# Substitutions in an antibody Fv against a Paenibacillus sigma24 family protein

The starting design was an antibody Fv modelled against a helical surface of a DNA-directed RNA polymerase specialized sigma24 family protein from Paenibacillus, with loops from both VH and VL in contact. All structures and binding effects were computed rather than measured.

Target: MNGVADRTIELLRPVEVLCYQVAYYLLGNAADAAAASEEALLAMYRKPCLKSLTEEELHRLAKDTAIRCSLSRAKAIKIEQDQSSLQRL

Starting design: VH: EVQLVQSGAEVKKPGESLKISCKGSGYTVDKVFIGWVRQMPGKGLEWMGMILLQLSPAYYSEKFKVQVTISADKSISTAYLQWSSLKASDTAMYYCARQDVKTQIGLEYWGQGTLVTVSS VL: DIVMTQTPLSLSVTPGQPASISCRSSQSLLNSKGYSFLHWYLQKPGQSPQLLIYEASRRASGVPDRFSGSGSGTDFTLKISRVEAEDVGVYYCMQTIDLPFTFGQGTKVEIK

Computed backbone of the complex, before any changes:
């Protein structure tokens, strides 16, 4: 671990920017986008079959996971806006 | 006014490819998902997946993940649903609907539907 | 996937009488802040579905006040206080708390 890169982490490097781009577009700020994309990469890291994916399969999984994590945070953002900002009746 | 206009009805044979479209107007493409919903003859609604128009990442329901491809051309505010090889069981009405990330009020705006008939 | 179950699947109503449709989910549709991600749609004969109720109880723009939604968690109800001829069609509940989004089977409402 120390001094030797984690093989799974190296597999995820090519999709880090993609996850962040999707999250930033959906969430509109760097803090939420960083959190959602990190959650997406962590969720992918935990998958047992990650190393057997083709590059195309990996990209599809990254898009799918980033959308899911971003929408999860978007629901929280909506609630915070509703609690701190009045919604129209 | 927000409108979603779908391509016209299709009559196809098994094994043929098909790409149907959903063109939006009256809104910006910012933070907009276009979702696809299938309704088989005499059956209920099934959510197939969605696409983020601006960046074109898509999410698929597992049932449809390998059966269809969802794509977009943001320059003309258009989403697509396509099959590489149609089956008779693909005969259905296909709706597109707009999903707004900010409001999260579900599928507020719907296209008129595209009837796809697959028969030999 | 969250399974959405509607009852009844078919309902025949005398004009002017109330109607009630139940929707039950296999998992809670509440987020941690107590908001319900449950929506109701009407598909009139030959038409696309239209949004009636969002977030369990909020009427969409232009929806008459004879339509009301209630419920929380896993049990939801759509009520029509006085059914009119224009209310004929199939009613669907749909959840958006988790992907993939899922619909109930639909409830067909007819006039006797």
């Amino acid at each position: 671990m120390n001094g030797v890169a984690d093989r799974t982490i190296e597999l995820l490097r090519p999709v880090e920017v993609l996850c962040y781009q999707v999250a930033y577009y959906l969430l509109g700020n760097a803090a939420d986008a960083a959190a959602a994309s990190e959650e997406a990469l962590l969720a992918m890291y935990r998958k047992p079959c990650l190393k057997s994916l083709t590059e195309e399969e990996l990209h599809r999984l990254a898009k799918d996971t980033a959308i899911r994590c971003s929408l999860s945070r978007a629901k929280a953002i909506k609630i915070e806006q509703d609690q701190s900002s009045l919604q129209r009746l | 006014e927000v409108q979603l206009v779908q391509s016209g009805a299709e009559v196809k044979k098994p094994g043929e490819s098909l790409k149907i479209s959903c063109k939006g107007s009256g809104y910006t493409v910012d933070k907009v998902f276009i979702g696809w919903v299938r309704q088989m003859p005499g059956k209920g609604l099934e959510w197939m997946g969605m696409i983020l128009l601006q960046l074109s990442p898509a999410y698929y329901s597992e049932k449809f993940k390998v059966q269809v491809t969802i794509s977009a051309d943001k320059s003309i505010s258009t989403a697509y649903l396509q099959w590489s090889s149609l089956k008779a069981s693909d005969t259905a009405m296909y709706y597109c609907a707009r999903q707004d990330v900010k409001t999260q009020i579900g599928l507020e705006y719907w296209g008129q539907g595209t009837l796809v008939t697959v028969s030999s | 996937d969250i399974v959405m179950t509607q009852t009844p699947l078919s309902l025949s109503v005398t004009p002017g009488q109330p109607a009630s449709i139940s929707c039950r989910s296999s998992q809670s549709l509440l987020n941690s802040k107590g908001y319900s991600f449950l929506h109701w749609y009407l598909q009139k004969p030959g038409q696309s579905p239209q949004l009636l109720i969002y977030e369990a109880s909020r009427r969409a723009s232009g929806v008459p006040d004879r339509f009301s939604g209630s419920g929380s968690g896993t049990d939801f109800t759509l009520k029509i206080s006085r059914v009119e001829a224009e209310d004929v069609g199939v009613y669907y509940c749909m959840q958006t708390i988790d992907l993939p989004f899922t619909f109930g089977q639909g409830t067909k409402v007819e006039i006797k």

Numbering ran sequentially along each chain, following no antibody scheme. VH CDR-H1 and CDR-H2 gathered around target Tyr25 and Leu26 and reached across to Ile67. VL lay along the target's C-terminal helical stretch, with VL Leu99 against target Arg68, VL Phe37 and Thr96 at target Lys75, and VL Glu55 in a salt bridge with target Lys78.

## 1. VH Lys102→Glu and VL Asn31→Gln

VH Lys102 in CDR-H3 had no steady contact, and VL Asn31 in CDR-L1 grazed target Lys75. Predicted affinity after these substitutions was about unchanged, so the starting design remained the incumbent.

VH Glu102 brushed target Lys78, while VL Gln31 had no consistent partner. Contacts gained elsewhere with target Asp82 and Gln83 may have offset others lost at Tyr25 and Arg60.

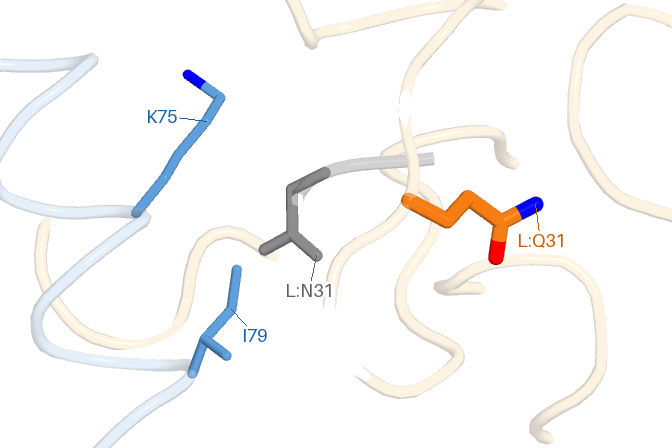
VL Asn31→Gln near target Lys75 and Ile79, with the old side chain gray, the new one orange and target residues blue. In every panel, a dashed line is a polar contact in that particular model; the text follows the consensus of the predictions, so the two can differ.

## 2. VL Asn31→Asp

The same asparagine, lightly touching target Lys75, was replaced alone. This mutant was predicted to be a far weaker binder than the incumbent.

It could not be placed reliably on the target. An acid near a lysine might seem favorable, but the cost of stripping water from a carboxylate may have outweighed any attraction.

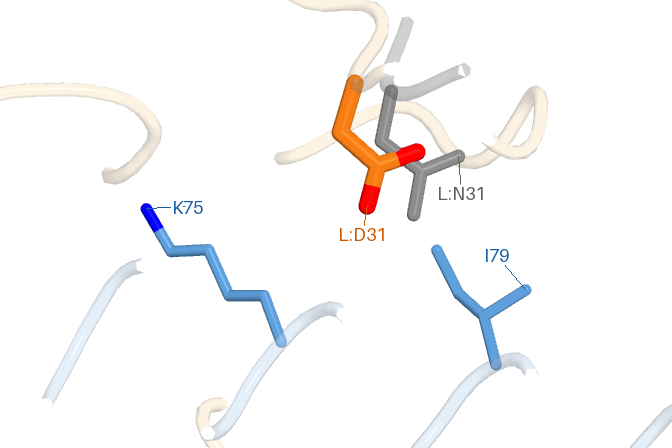
VL Asn31→Asp beside target Lys75 and Ile79.

## 3. VL Asp98→Ser and Leu99→Glu

In CDR-L3, VL Asp98 skimmed target Arg68 and VL Leu99 packed against it. Versus the incumbent, the mutant was expected to be the weaker binder.

Its binding geometry was uncertain. Leucine probably suited the hydrocarbon stem of the arginine better than glutamate did, although removing the aspartate could also have mattered.

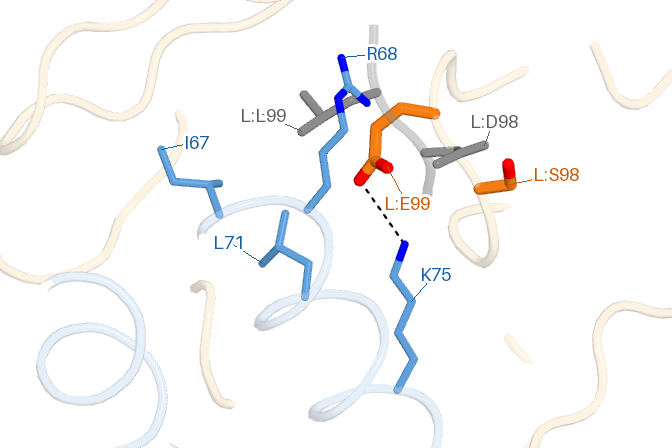
VL Leu99→Glu and Asp98→Ser with target Ile67, Arg68, Leu71 and Lys75.

## 4. VH Gln104→Arg and VL Tyr35→Asn

VH Gln104 in CDR-H3 lightly touched target Ala74, Lys75 and Lys78, and VL Tyr35 in CDR-L1 grazed target Ile79. In this mutant, modelled recognition of the target was much poorer.

No dependable pose emerged. Arginine may have been repelled by the target lysines, and asparagine offered less surface for packing, but the effects were not separated.

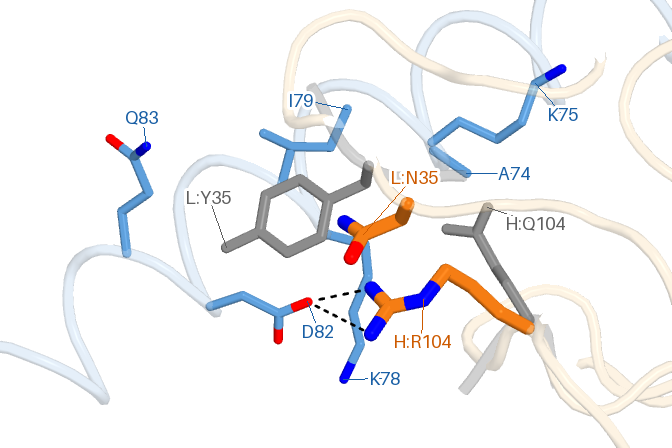
VH Gln104→Arg and VL Tyr35→Asn with target Ala74, Lys75, Lys78 and Ile79.

## 5. VH Gln54→Val and VL Arg58→His

VH Gln54 in CDR-H2 rested on target Tyr25, while VL Arg58 in CDR-L2 had no lasting contact. In short, the prediction was worse binding.

The new contacts could not be assigned. A short, branched valine may have reached the tyrosine less well, though the histidine could have contributed.

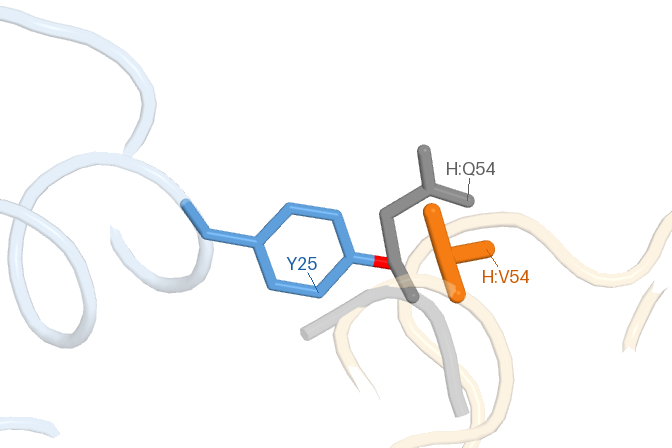
VH Gln54→Val beside target Tyr25.

## 6. VH Phe33→Asn and Gln99→Leu

VH Phe33 in CDR-H1 lay against target Leu26, Ile67 and Leu71, and VH Gln99 in CDR-H3 had no regular target partner. The change helped predicted binding, and this mutant became the incumbent.

VH Asn33 only brushed target Tyr25 and Leu26, and VH Leu99 made no steady contact. However, VH Val32 and Leu53 gained backbone hydrogen bonds to target Tyr25 as VH Lys31 lost its own, and VH Leu52 reached target Ile67. The loops may have settled more closely around the tyrosine, though neither substitution could be credited alone.

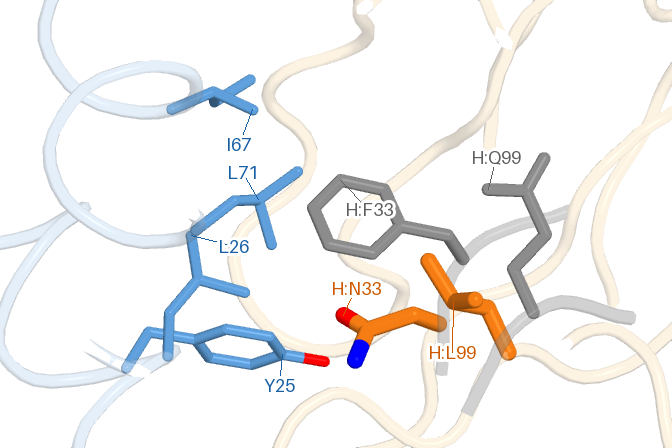
VH Phe33→Asn and Gln99→Leu with target Tyr25, Leu26, Ile67 and Leu71.

## 7. VL Tyr35→Lys and Phe37→Tyr

In the incumbent's CDR-L1, VL Tyr35 covered target Ile79 and Asp82, and VL Phe37 met target Lys75 and Lys78. Computed affinity after these substitutions was sharply reduced.

The complex was poorly defined. Exchanging a ring for a flexible cation probably cost packing, and the added hydroxyl at VL 37 may also have fitted badly.

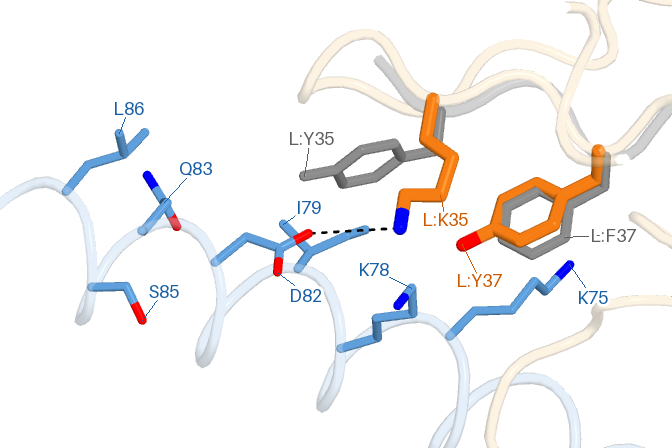
VL Tyr35→Lys and Phe37→Tyr with target Lys75, Lys78, Ile79 and Asp82.

## 8. VH Asp30→Glu and Leu53→Gly

VH Asp30 in CDR-H1 had no stable contact, while VH Leu53 in CDR-H2 made a backbone hydrogen bond to target Tyr25. The mutant was modelled as a much weaker binder than the incumbent.

VH Glu30 stayed unengaged and VH Gly53 kept the bond, but the pose shifted, and VH Val32 and Gln54 lost their hydrogen bonds to target Tyr25. Glycine plausibly loosened the loop that positioned these contacts.

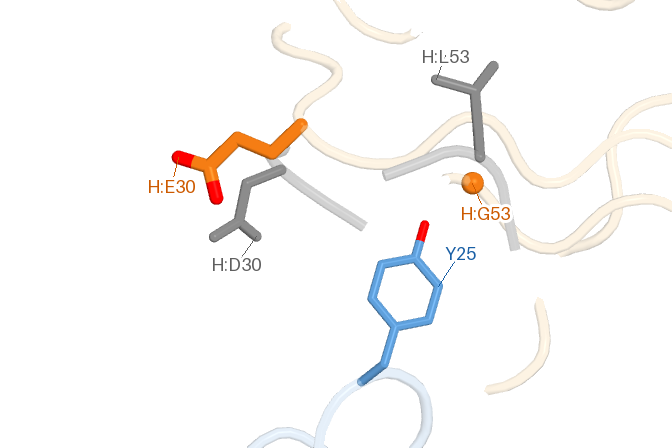
VH Leu53→Gly and Asp30→Glu with target Tyr25.

## 9. VL Tyr35→Arg and Arg58→Lys

VL Tyr35 sat on target Ile79 and Asp82, and in this incumbent VL Arg58 formed a salt bridge with that aspartate. Versus the incumbent, the mutant was predicted to be by far the weaker binder.

Without a trustworthy pose, lost ring packing could not be distinguished from a disturbed salt bridge.

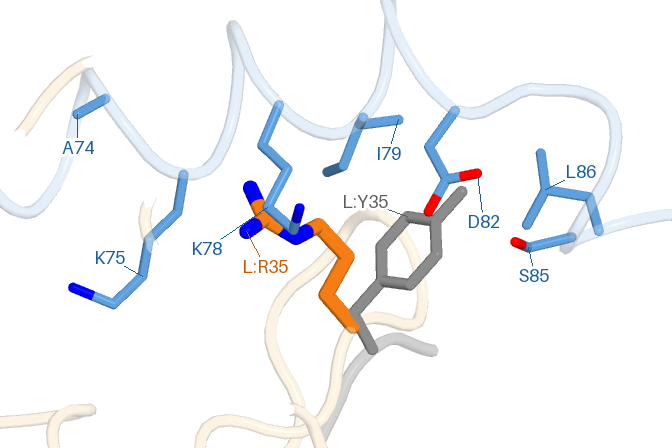
VL Tyr35→Arg laid onto the earlier design's pose, near target Lys75, Lys78, Ile79 and Asp82.

## 10. VL Tyr35→Arg

The tyrosine over target Ile79 and Asp82 was next replaced on its own. Predicted recognition of the target was far poorer.

Placement was again uncertain, but this substitution was sufficient for a large loss. Together with the asparagine and lysine mutants, it suggested that a ring against target Ile79 mattered more than a positive charge near target Asp82.

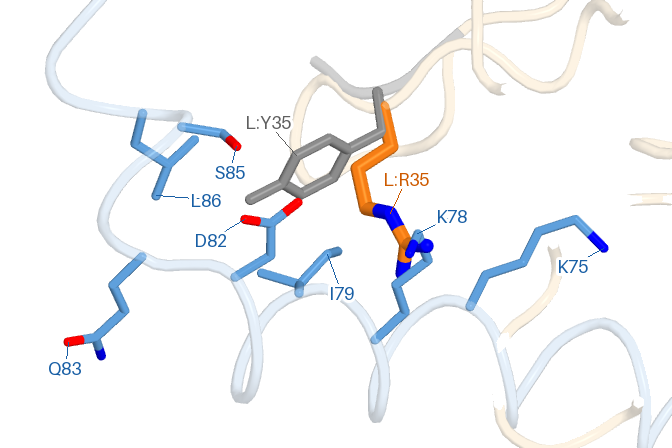
VL Tyr35→Arg overlaid on the earlier design's pose, with target Ile79, Asp82 and Gln83.

## 11. VH Pro57→Leu

VH Pro57 in CDR-H2 contacted target Val22 and Lys63. In brief, much better binding was predicted, and the substitution was carried forward.

VH Leu57 still packed against target Lys63, and neighboring VH Ala58 gained a backbone hydrogen bond to that lysine, although packing on target Val22 was lost. Removing proline's constraint may have let the backbone adjust while leucine maintained nonpolar contact.

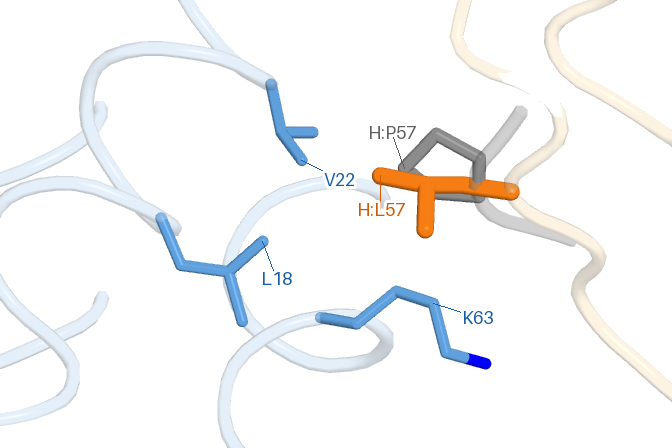
VH Pro57→Leu with target Leu18, Val22 and Lys63.

## 12. VH Asn33→Ile and VL Arg58→Gln

VH Asn33 now hydrogen-bonded to target Tyr25, while VL Arg58 had no persistent contact. The change was roughly neutral for computed binding, and the incumbent stayed.

VH Ile33 packed against target Leu26, which VH Leu52 relinquished, and VH Gln54 gained a backbone hydrogen bond to target Tyr25. These exchanges probably balanced out.

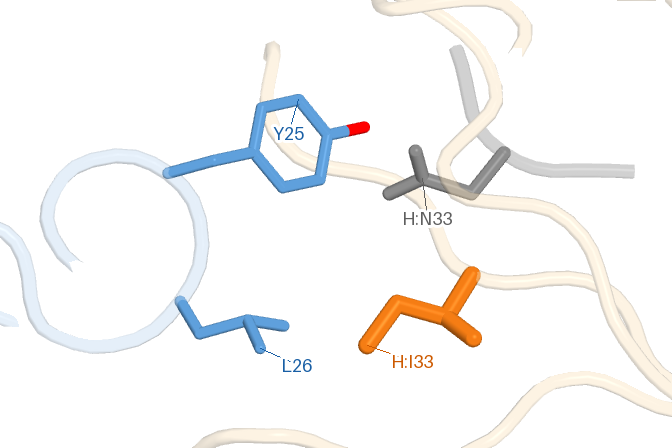
VH Asn33→Ile beside target Tyr25 and Leu26.

## 13. VL Asn31→Phe and Tyr35→His

VL Asn31 grazed target Lys75, Ala76 and Ile79, and VL Tyr35 rested on that isoleucine. Predicted affinity after these substitutions was improved, making this mutant the incumbent.

VL Phe31 spread over target Ser72, Lys75, Ala76 and Ile79, while VL His35 kept a ring against the isoleucine. Broader nonpolar coverage of the helix was a plausible cause, though neither substitution was tested alone.

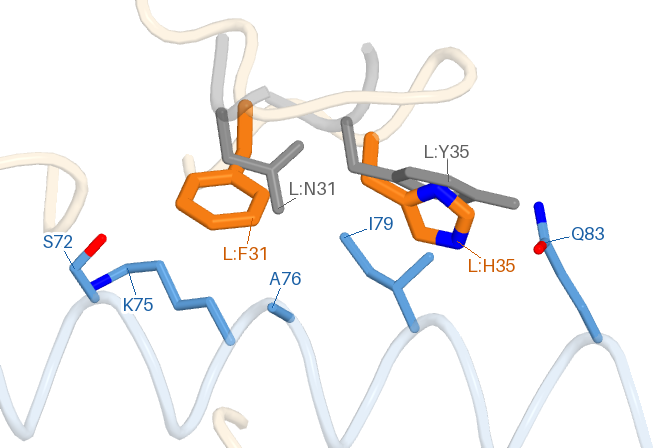
VL Asn31→Phe and Tyr35→His with target Ser72, Lys75, Ala76 and Ile79.

## 14. VH Thr103→His and VL Leu99→Asp

VH Thr103 in CDR-H3 just reached target Lys78, and VL Leu99 lay against target Arg68 and Leu71. This mutant was expected to bind far more weakly than the incumbent.

VH His103 kept the glancing contact, but VL Asp99 had no steady partner, and VL Asp98 lost its salt bridge to target Arg68. As with the earlier glutamate, an acid seemed a poor replacement for leucine's packing, although both mutants carried another substitution.

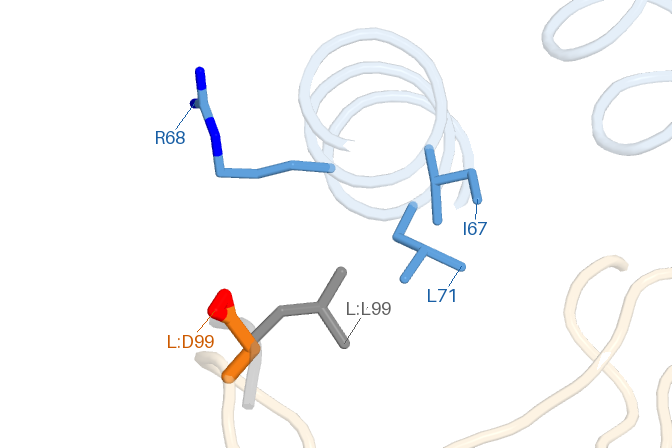
VL Leu99→Asp with target Ile67, Arg68 and Leu71.

## 15. VH Val101→Tyr and Thr103→Met

In CDR-H3, VH Val101 packed against target Leu71 and VH Thr103 skimmed target Lys78. Against the incumbent, the mutant was computed to be the weaker binder.

VH Tyr101 merely brushed target Tyr25, VH Met103 made no stable contact, and the salt bridge from VL Glu55 to target Lys78 disappeared. The larger side chains may have fitted poorly between loop and helix.

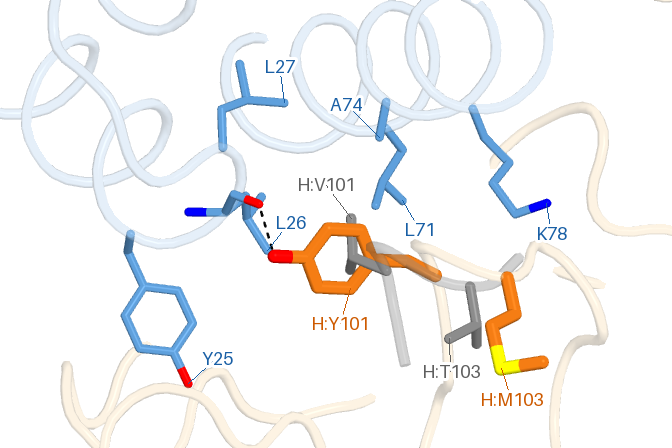
VH Val101→Tyr and Thr103→Met with target Tyr25, Leu71 and Lys78.

## 16. VH Lys31→Tyr and Leu57→Asp

VH Lys31 in CDR-H1 leaned on target Tyr25, and VH Leu57 on target Lys63. In this mutant, predicted recognition was poorer.

VH Tyr31 instead met target Leu26, Leu27 and Gly28, and VH Gln54 lost its hydrogen bond to target Tyr25. VH Asp57 stayed against target Lys63 without forming a salt bridge. Either a looser hold on the target tyrosine or the loss of leucine's nonpolar surface could have been responsible.

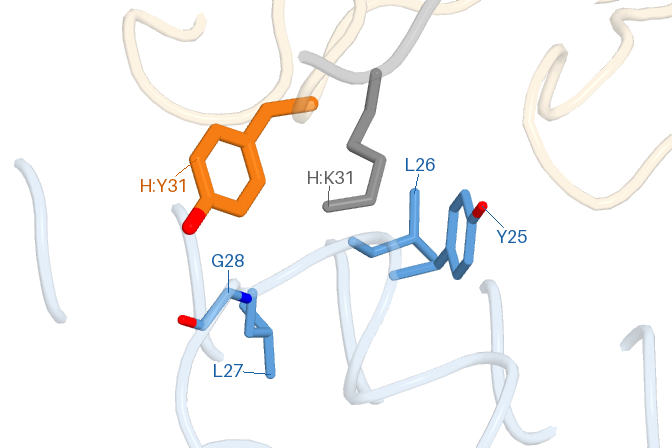
VH Lys31→Tyr with target Tyr25, Leu26, Leu27 and Gly28.

## 17. VH Tyr59→Arg

VH Tyr59 in CDR-H2 packed against target Asp64 and hydrogen-bonded to target Arg68. The prediction, put briefly, was far worse binding.

No reliable arrangement was found. Arginine presumably sacrificed the ring's contacts and brought positive charge near target Lys63 and Arg68.

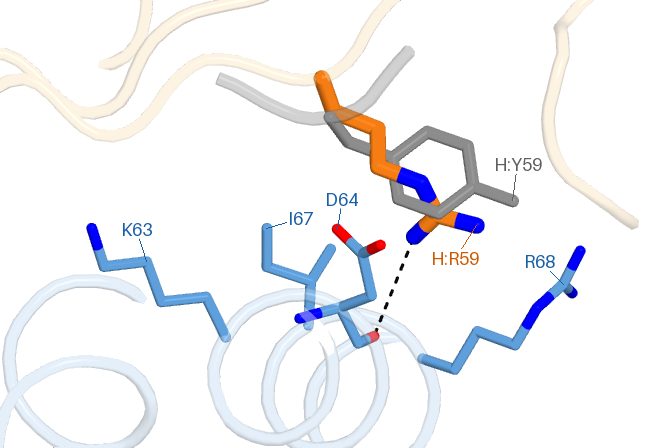
VH Tyr59→Arg with target Lys63, Asp64, Ile67 and Arg68.

## The best design and what the target favored

Mutant 13 was the overall best, predicted to bind far better than the start through a confidently modelled interface. It carried VH Phe33→Asn, Pro57→Leu and Gln99→Leu, with VL Asn31→Phe and Tyr35→His.

Final design: VH: EVQLVQSGAEVKKPGESLKISCKGSGYTVDKVNIGWVRQMPGKGLEWMGMILLQLSLAYYSEKFKVQVTISADKSISTAYLQWSSLKASDTAMYYCARLDVKTQIGLEYWGQGTLVTVSS VL: DIVMTQTPLSLSVTPGQPASISCRSSQSLLFSKGHSFLHWYLQKPGQSPQLLIYEASRRASGVPDRFSGSGSGTDFTLKISRVEAEDVGVYYCMQTIDLPFTFGQGTKVEIK

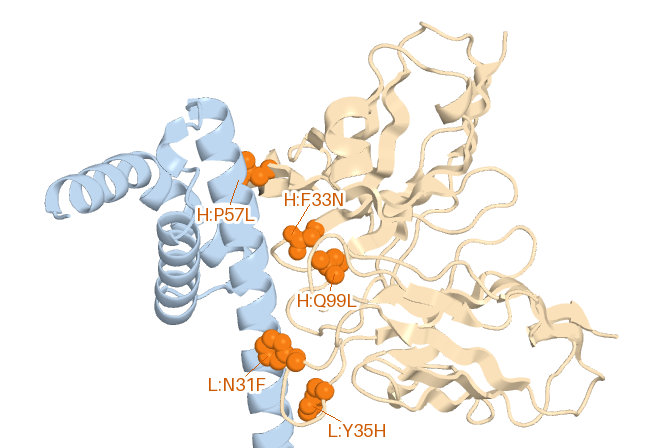
The whole final complex, with the target pale blue, the binder pale orange and side chains that differ from the start as orange spheres.

In VH, the predictions favored surrounding target Tyr25 with packing and hydrogen bonds from VH 31–33 and 52–55, with either asparagine or isoleucine workable at VH 33. They preferred leucine at VH 57 against target Lys63, the only gain traced to a single substitution, and tyrosine at VH 59 against target Asp64 and Arg68. A compact valine at VH 101 appeared to suit target Leu71.

In VL, they favored rings at positions 31, 35 and 37 along target Lys75 and Ile79, and leucine at VL 99 against target Arg68 and Leu71. Salt bridges from VL Glu55, Arg58 and Asp98 to target Lys78, Asp82 and Arg68, respectively, accompanied this packing.

The clearest things to avoid were aspartate at VL 31 and arginine at VL 35 or VH 59. Paired substitutions also argued, less directly, against acids at VL 99 or VH 57, glycine at VH 53 and bulkier residues at VH 101 or 104. Although this target surface was rich in charges, the predictions generally favored nonpolar packing and backbone hydrogen bonds over new charged partners.